# Tuning a nanobody against a ChsH2 OB-fold domain

This site poses a mixed chemical problem: exposed strand backbone calls for hydrogen bonds, while the side chains around it range from aliphatic to acidic. A binder has to cover the greasy parts without leaving buried polar groups unpaired. The target was a ChsH2 C-terminal OB-fold domain-containing protein from Alphaproteobacteria, and the binder was a 115-residue nanobody.

Target sequence: MPTSPAPPIDSEIIVEIGGKIALAASREIASGRIVFPPKIAADARYEHVVLPSEGRLWSWTVQRFRPKSPPYAGSDTFEPYAVGYVELDGALILETRLTDVAFDALHLGMPMRLVPLSFELAGGERRTTFAFAPMEGSAT

Starting nanobody: QVQLQESGGGLVQAGGSLRLSCAASGSSVSEFLVTWYRQAPGKQREWVATMRGDGRVSYASSVEGRFTLSRDNAKNTVYLQMNSLKPEDTAVYYCNLQDPGASYWGQGTQVTVSS

Modelled complex:
Amino acid sequence: MPTSPAPPIDSEIIVEIGGKIALAASREIASGRIVFPPKIAADARYEHVVLPSEGRLWSWTVQRFRPKSPPYAGSDTFEPYAVGYVELDGALILETRLTDVAFDALHLGMPMRLVPLSFELAGGERRTTFAFAPMEGSAT
Amino acid sequence: QVQLQESGGGLVQAGGSLRLSCAASGSSVSEFLVTWYRQAPGKQREWVATMRGDGRVSYASSVEGRFTLSRDNAKNTVYLQMNSLKPEDTAVYYCNLQDPGASYWGQGTQVTVSS
């Protein structure tokens, strides 16, 4: 049986468009300023927008040790992960997990694409969040 | 190339109803975030309603309960049903289709609500 994608961890942030995930945001109509995560109030001064799904790596860090403070809600075994800032042209610089790339292969300006990232909550329920991965061809 | 044509605007008395249509060509409306906006003369464009890819709809608080956004994929058309219209709803109404790579607009349709 093909696996259905796990529901998004936040359906206001992660939306489906054309069978793929995309990120929702808000744009202040007067200024064009993009706000992420989206505004929760139904305010006519803000519009719903879809962020670009491709960008360039601006900076990153690698979390190599279990955070001391709760709430780290992952599995009992800690695995290192990378967090990056990805510049989405015409929108903003987005803080995001990075995936599908070796840590020592990361570099400034690296082309990145939005991907779904599946994970399991402590009770066994699966959820989908988002991450950015290298564009095909850029990881070689 | 995606093209949009709005229609269904007109003159109506306060308390009346209109149904706006946004017909698309060049791609399916189901592949986009679909939004209606309106702009009254001398005012800034304001967001009215948005349909997400899964069919979930959000409304501006000024129209919630009076306006209904729907989609007919067979006709490749999005509808805005506007009930209990008020003079404050007078504006040019625009349909917008977005995906991560592009944004497409129609030319607008005029709605005028007389008191």

All structures and binding changes here were computed by a predictive model, not measured. Numbering is sequential along each chain and follows no antibody scheme. Replacements are always in the binder, and "the template" means the best design at the time.

## Candidate 1: E31D/R52Y/P100D

Placed in the starting design, E31D/R52Y/P100D shifted predicted binding very favorably. In CDR2, R52 had formed a salt bridge with target E12, whereas Y52 lay against target V15 and H48 and hydrogen-bonded to the histidine. In CDR3, D100 traded proline's packing against target V50 and P52 for a hydrogen bond to target S53. CDR1's D31 still met target G18. Tyrosine's ring and hydroxyl plausibly suited the mixed surface, but no replacement could take sole credit. All three entered the template.

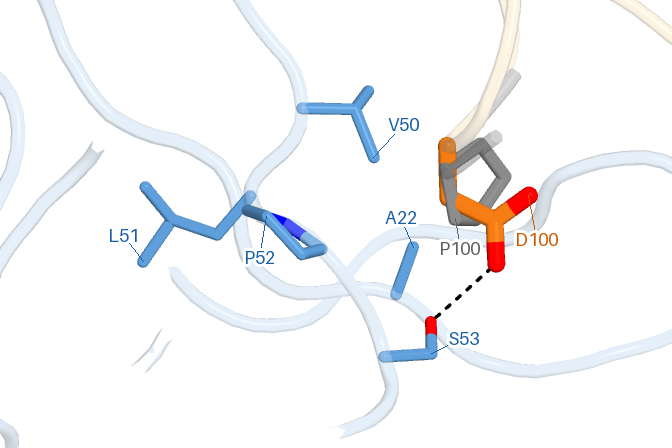
P100D near target V50, P52 and S53, with the old side chain gray, the new one orange and target residues blue. Only one of the repeated predictions is pictured each time, with dashes for its possible hydrogen bonds; the text follows the consensus of the predictions, so the two can differ.

## Candidate 2: G53S/Y59F/Q98W

Think of G53S/Y59F/Q98W as a large downgrade to predicted binding. The model found no reliable pose. In the template, Q98 in CDR3 hydrogen-bonded to the backbone of target H48 and V50, G53 in CDR2 paired backbones with target E16, and Y59 grazed target A42. Tryptophan cannot both donate and accept as an amide does, which may have mattered.

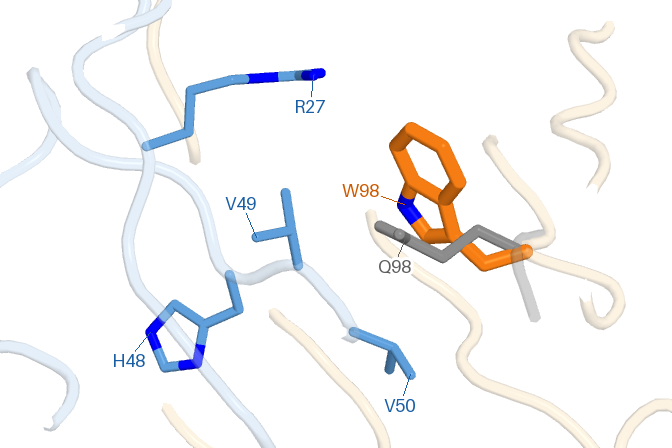
Q98W laid onto the earlier design's pose, beside target H48, V49 and V50.

## Candidate 3: D31R/F32W/S58G

In silico, the D31R/F32W/S58G variant's affinity fell far below the template's. Binder D31 had rested against target G18, while F32 and S58 only brushed target I17 and H48, respectively. Added bulk and reversed charge in CDR1 were possible causes, but there was no trustworthy complex to inspect.

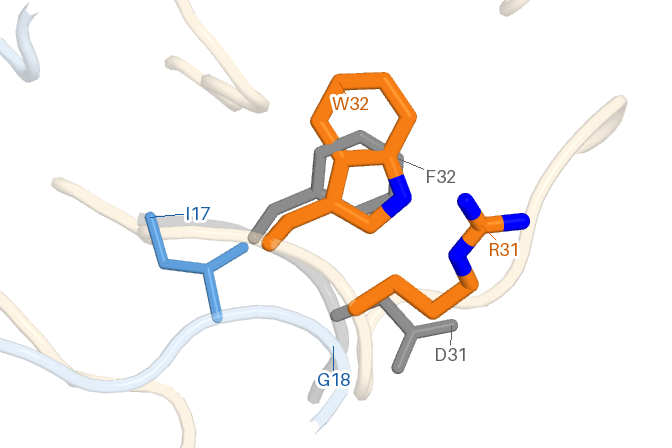
D31R and F32W near target I17 and G18.

## Candidate 4: T50D/R56I

In the template, T50D/R56I shifted modelled binding unfavorably. In CDR2, D50 kept its contact with target H48 and added a hydrogen bond. However, I56 lost arginine's salt bridge to target E12 and its hydrogen bond to the backbone of target S11. Framework W47 also lost its backbone bond to target A44, so the losses probably outweighed the gain.

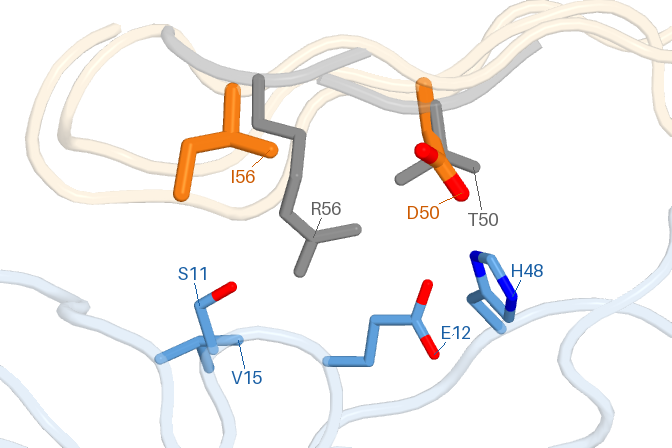
R56I and T50D with target S11, E12 and H48.

## Candidate 5: T50L/Y59V

T50L/Y59V was neutral for predicted binding, and the template stayed. L50 sat against target H48 as threonine had, and V59 gave up only a marginal contact with target A42. Binder S30 gained a backbone bond to target G18, perhaps offset by lost packing elsewhere and by binder D54 approaching the like-charged target E16.

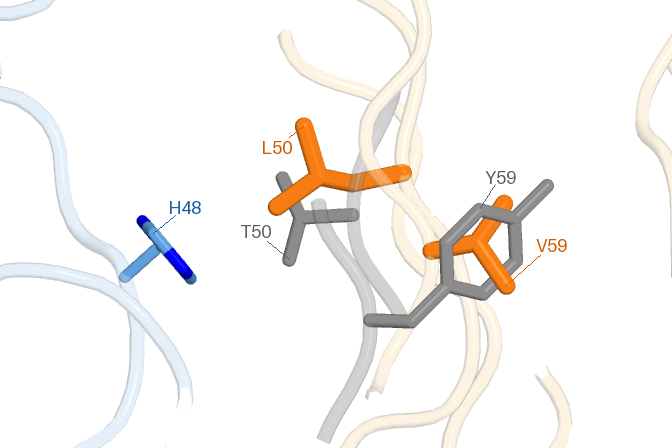
T50L and Y59V with target H48.

## Candidate 6: L33R/D100E

Computed affinity dropped sharply with L33R/D100E, and the binder could not be placed with confidence. CDR1's L33 had nestled among target I17, H48, V49 and V50, a largely hydrophobic patch that seemed a poor home for arginine. The longer E100 may also have disturbed the bond to target S53.

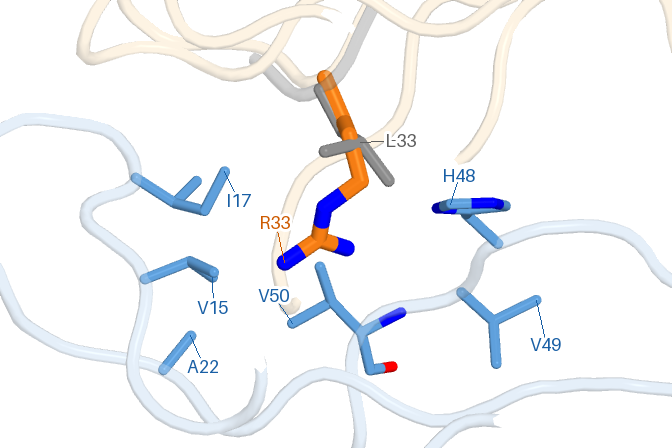
L33R laid onto the earlier design's pose, among target I17, H48, V49 and V50.

## Candidate 7: D31L/G53D/R56Y

D31L/G53D/R56Y moved predicted binding steeply downward, leaving no dependable pose. The replacements removed the arginine paired with target E12, put an acid where glycine had met target E16, and changed the residue facing target G18. Charge repulsion was a reasonable suspect.

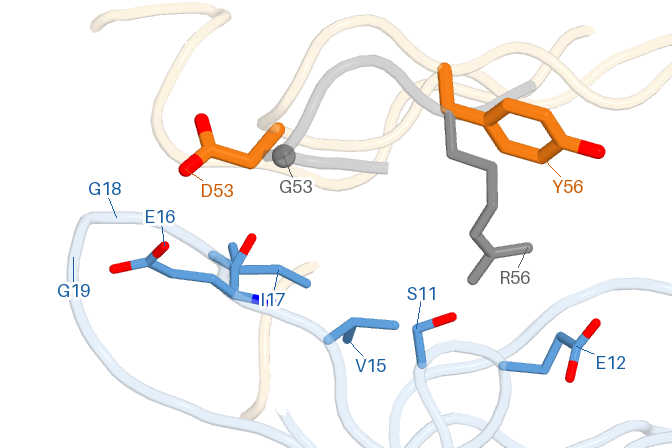
R56Y and G53D near target S11, E12 and E16.

## Candidate 8: L33F/Q98L/G101D

L33F/Q98L/G101D amounted to a major downgrade in the model, with the binding mode unresolved. L98 could not reproduce glutamine's side-chain bonds to the target backbone, and F33 may have crowded the patch that leucine occupied. G101 in CDR3 had made no consistent contact.

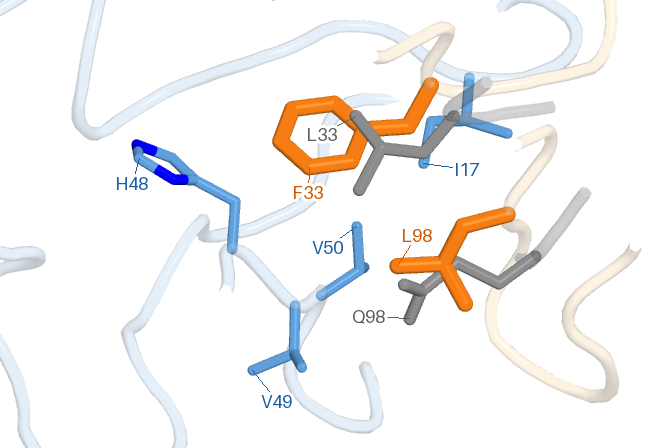
L33F and Q98L with target I17, H48, V49 and V50.

## Candidate 9: S30N/D100P

The S30N/D100P variant's predicted affinity declined. Binder position 30 in CDR1 skimmed target G18 either way. P100 regained packing against target V50 and P52 but lost the hydrogen bond to target S53, suggesting that the polar contact was worth more.

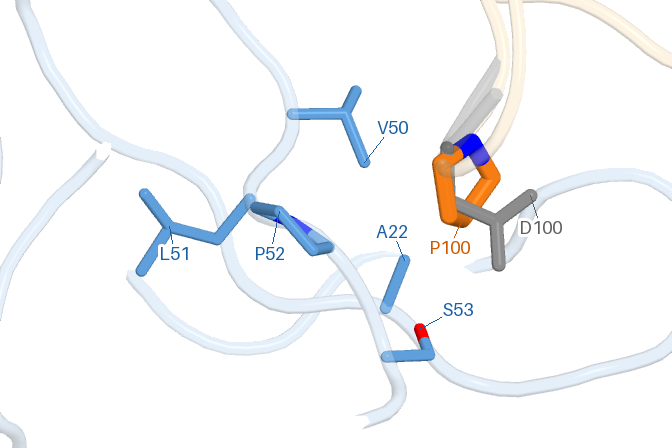
D100P beside target V50, P52 and S53.

## Candidate 10: Y59L/Q98E

Added to the template, Y59L/Q98E shifted computed binding very unfavorably, and no convincing complex emerged. Binder Y59 had hardly touched the target, so suspicion fell on E98. Glutamate has nearly glutamine's shape, but its carboxylate cannot donate a hydrogen bond to a backbone carbonyl.

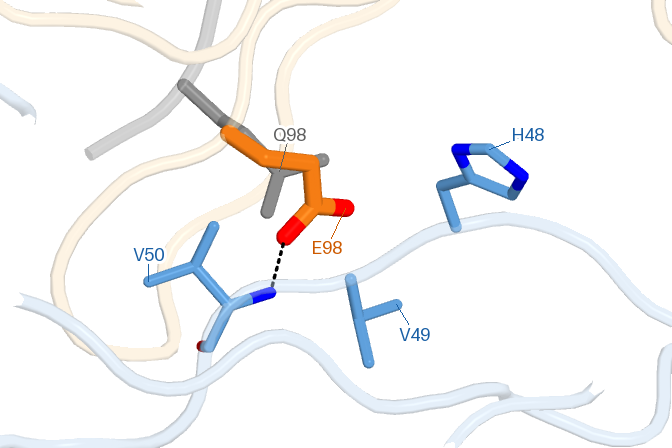
Q98E beside target H48, V49 and V50.

## Candidate 11: G53T/R56K/D100P

Count G53T/R56K/D100P as a downgrade to expected binding. T53 hydrogen-bonded to the backbone of target E16 and added packing against E16 and I17. Meanwhile, K56 kept the positive charge but lost arginine's bonds to target S11 and E12, and P100 lost the bond to target S53. Those losses could have masked any benefit from threonine.

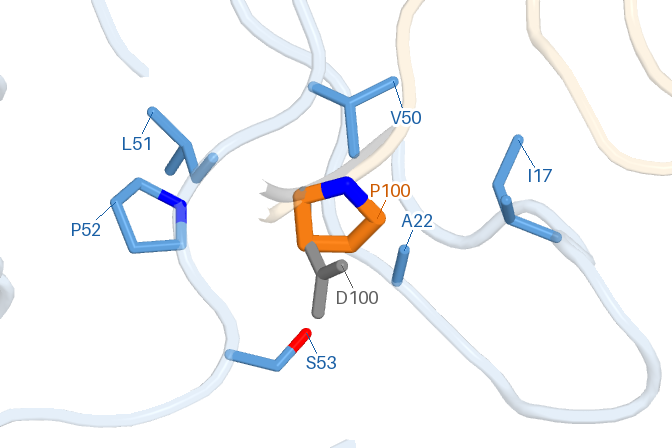
D100P with target I17, V50, P52 and S53.

## Candidate 12: Y52V/G53D

Modelled affinity for Y52V/G53D fell far short of the template's, and the pose was uncertain. Valine lacked the reach and hydroxyl that Y52 had used at target V15 and H48. Binder D53 again risked repulsion from target E16.

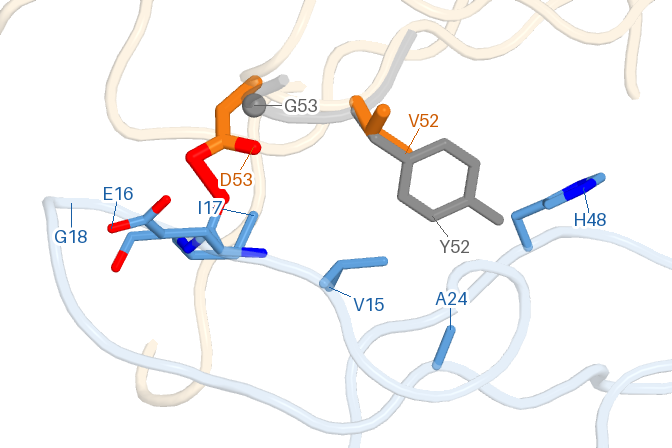
G53D and Y52V near target V15, E16 and H48.

## Candidate 13: F32Y/D100P

F32Y/D100P shifted the template's predicted binding for the worse. Either aromatic at binder position 32 only grazed target I17, while P100 again exchanged the hydrogen bond to target S53 for packing. The resemblance to candidate 9 strengthened the case for aspartate.

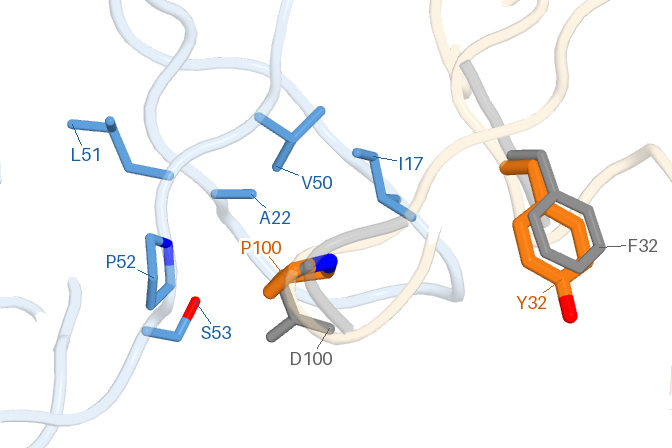
D100P and F32Y with target I17, V50, P52 and S53.

## Candidate 14: G53P/R56L/D100E

G53P/R56L/D100E was a severe downgrade to computed binding, with no credible pose. Proline removed the backbone NH where binder G53 had paired with target E16, and L56 could not form a salt bridge with target E12. The effect of the longer acid at binder position 100 could not be separated from these.

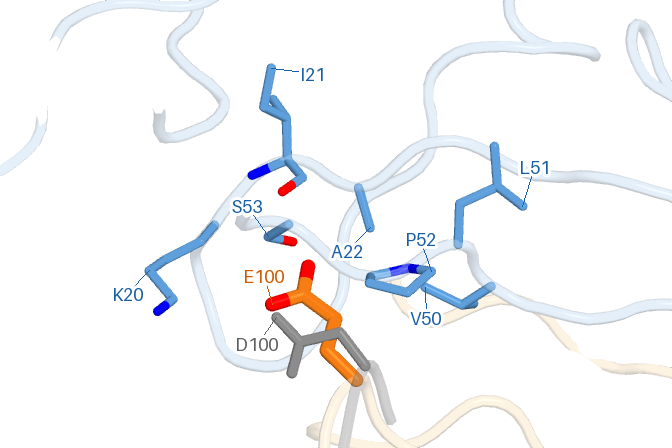
D100E laid onto the earlier design's pose, near target K20, P52 and S53.

## Candidate 15: Q98V/D100P

In silico, affinity declined greatly with Q98V/D100P, and the model did not settle on a complex. Neither new side chain could hydrogen-bond, so CDR3 presumably lost its polar hold on target H48, V50 and S53.

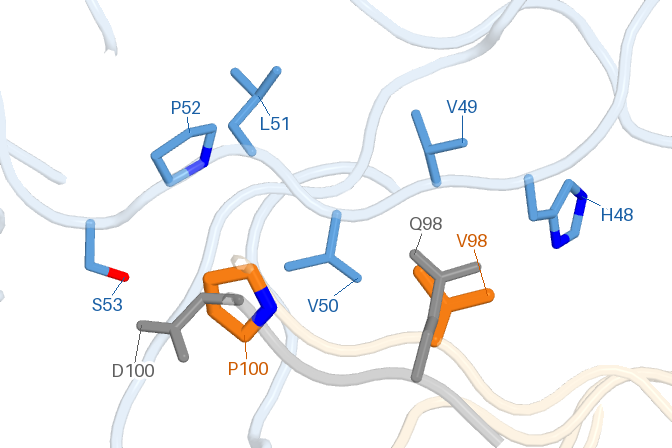
D100P and Q98V along target H48 through S53.

## Candidate 16: T50I/S58A/Y59K

Placed in the template, T50I/S58A/Y59K weakened predicted binding greatly. I50 still touched target H48, while A58 and K59 shed only faint contacts. Binder L33 lost its packing against target H48 and V49, but the contacts did not fully explain so large a drop.

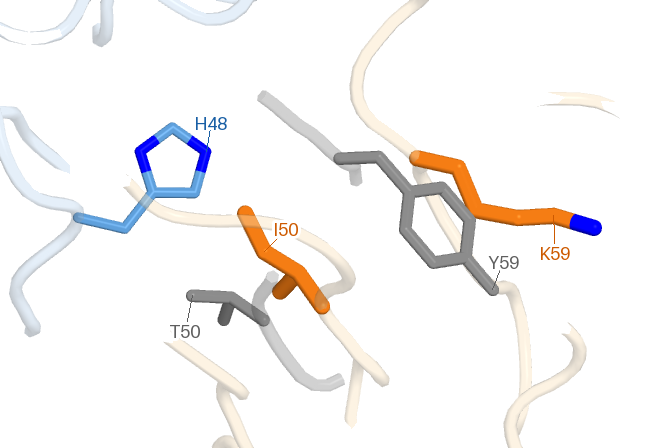
T50I and Y59K with target H48.

## Candidate 17: G53T/S58Y

Think of G53T/S58Y as an upgrade to predicted binding. Where glycine had offered only backbone, T53 hydrogen-bonded to the backbone of target E16 and leaned on E16 and I17. Y58 lay against target H48, which serine had scarcely reached. Binder D31 and S61 also gained hydrogen bonds to the backbone of target G18 and A42, respectively. Fuller coverage by CDR2 probably helped, although neither replacement was tested alone. Both were kept.

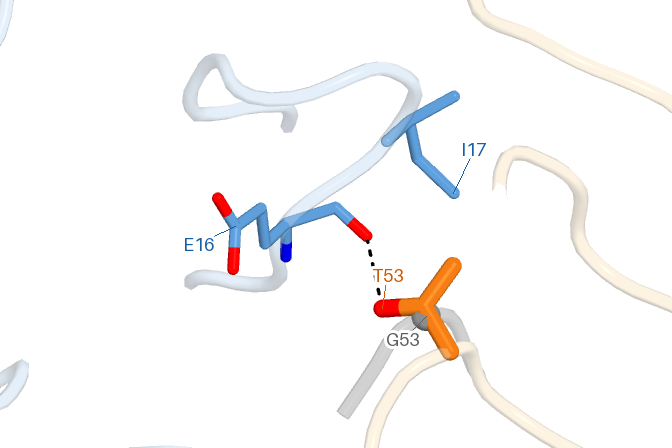
G53T beside target E16 and I17.

## The resulting design: E31D/R52Y/G53T/S58Y/P100D

Candidate 17 was the best overall, with a confidently modelled interface and predicted binding far better than at the start.

Final sequence: QVQLQESGGGLVQAGGSLRLSCAASGSSVSDFLVTWYRQAPGKQREWVATMYTDGRVYYASSVEGRFTLSRDNAKNTVYLQMNSLKPEDTAVYYCNLQDDGASYWGQGTQVTVSS

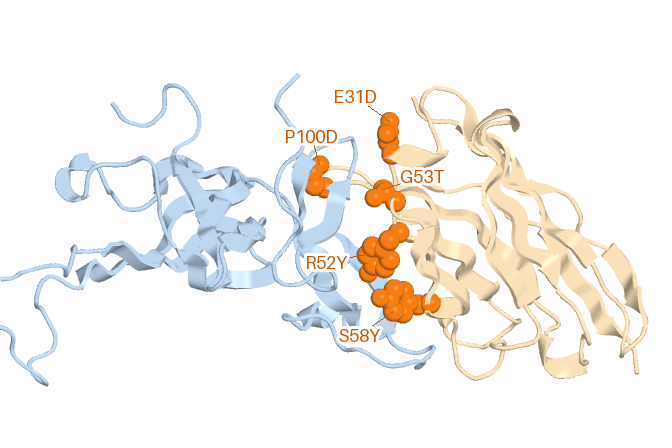
The whole final complex, with the target pale blue, the binder pale orange and side chains that differ from the start as orange spheres.

## What this target wants from a binder

In CDR3, the predictions favor an amide at position 98 to pair with the backbone of target H48 and V50. They also favor a short acid at 100, which in the final model reached target K20 as well as S53. In CDR1, they favor leucine at 33 on the hydrophobic patch, with D31 against target G18.

In CDR2, the favored combination has tyrosines at 52 and 58 around target H48, threonine at 53 against target E16 and I17, and arginine at 56 for the backbone of target S11. Framework Y37 and R45 engaged target E47, and W47 covered the neighboring loop, though none of these was varied.

The predictions argue against replacing binder L33, R56 or Q98, putting aspartate or proline at 53, or using proline or glutamate at 100. Every candidate carried several replacements, so these preferences remain inferences from recurring patterns.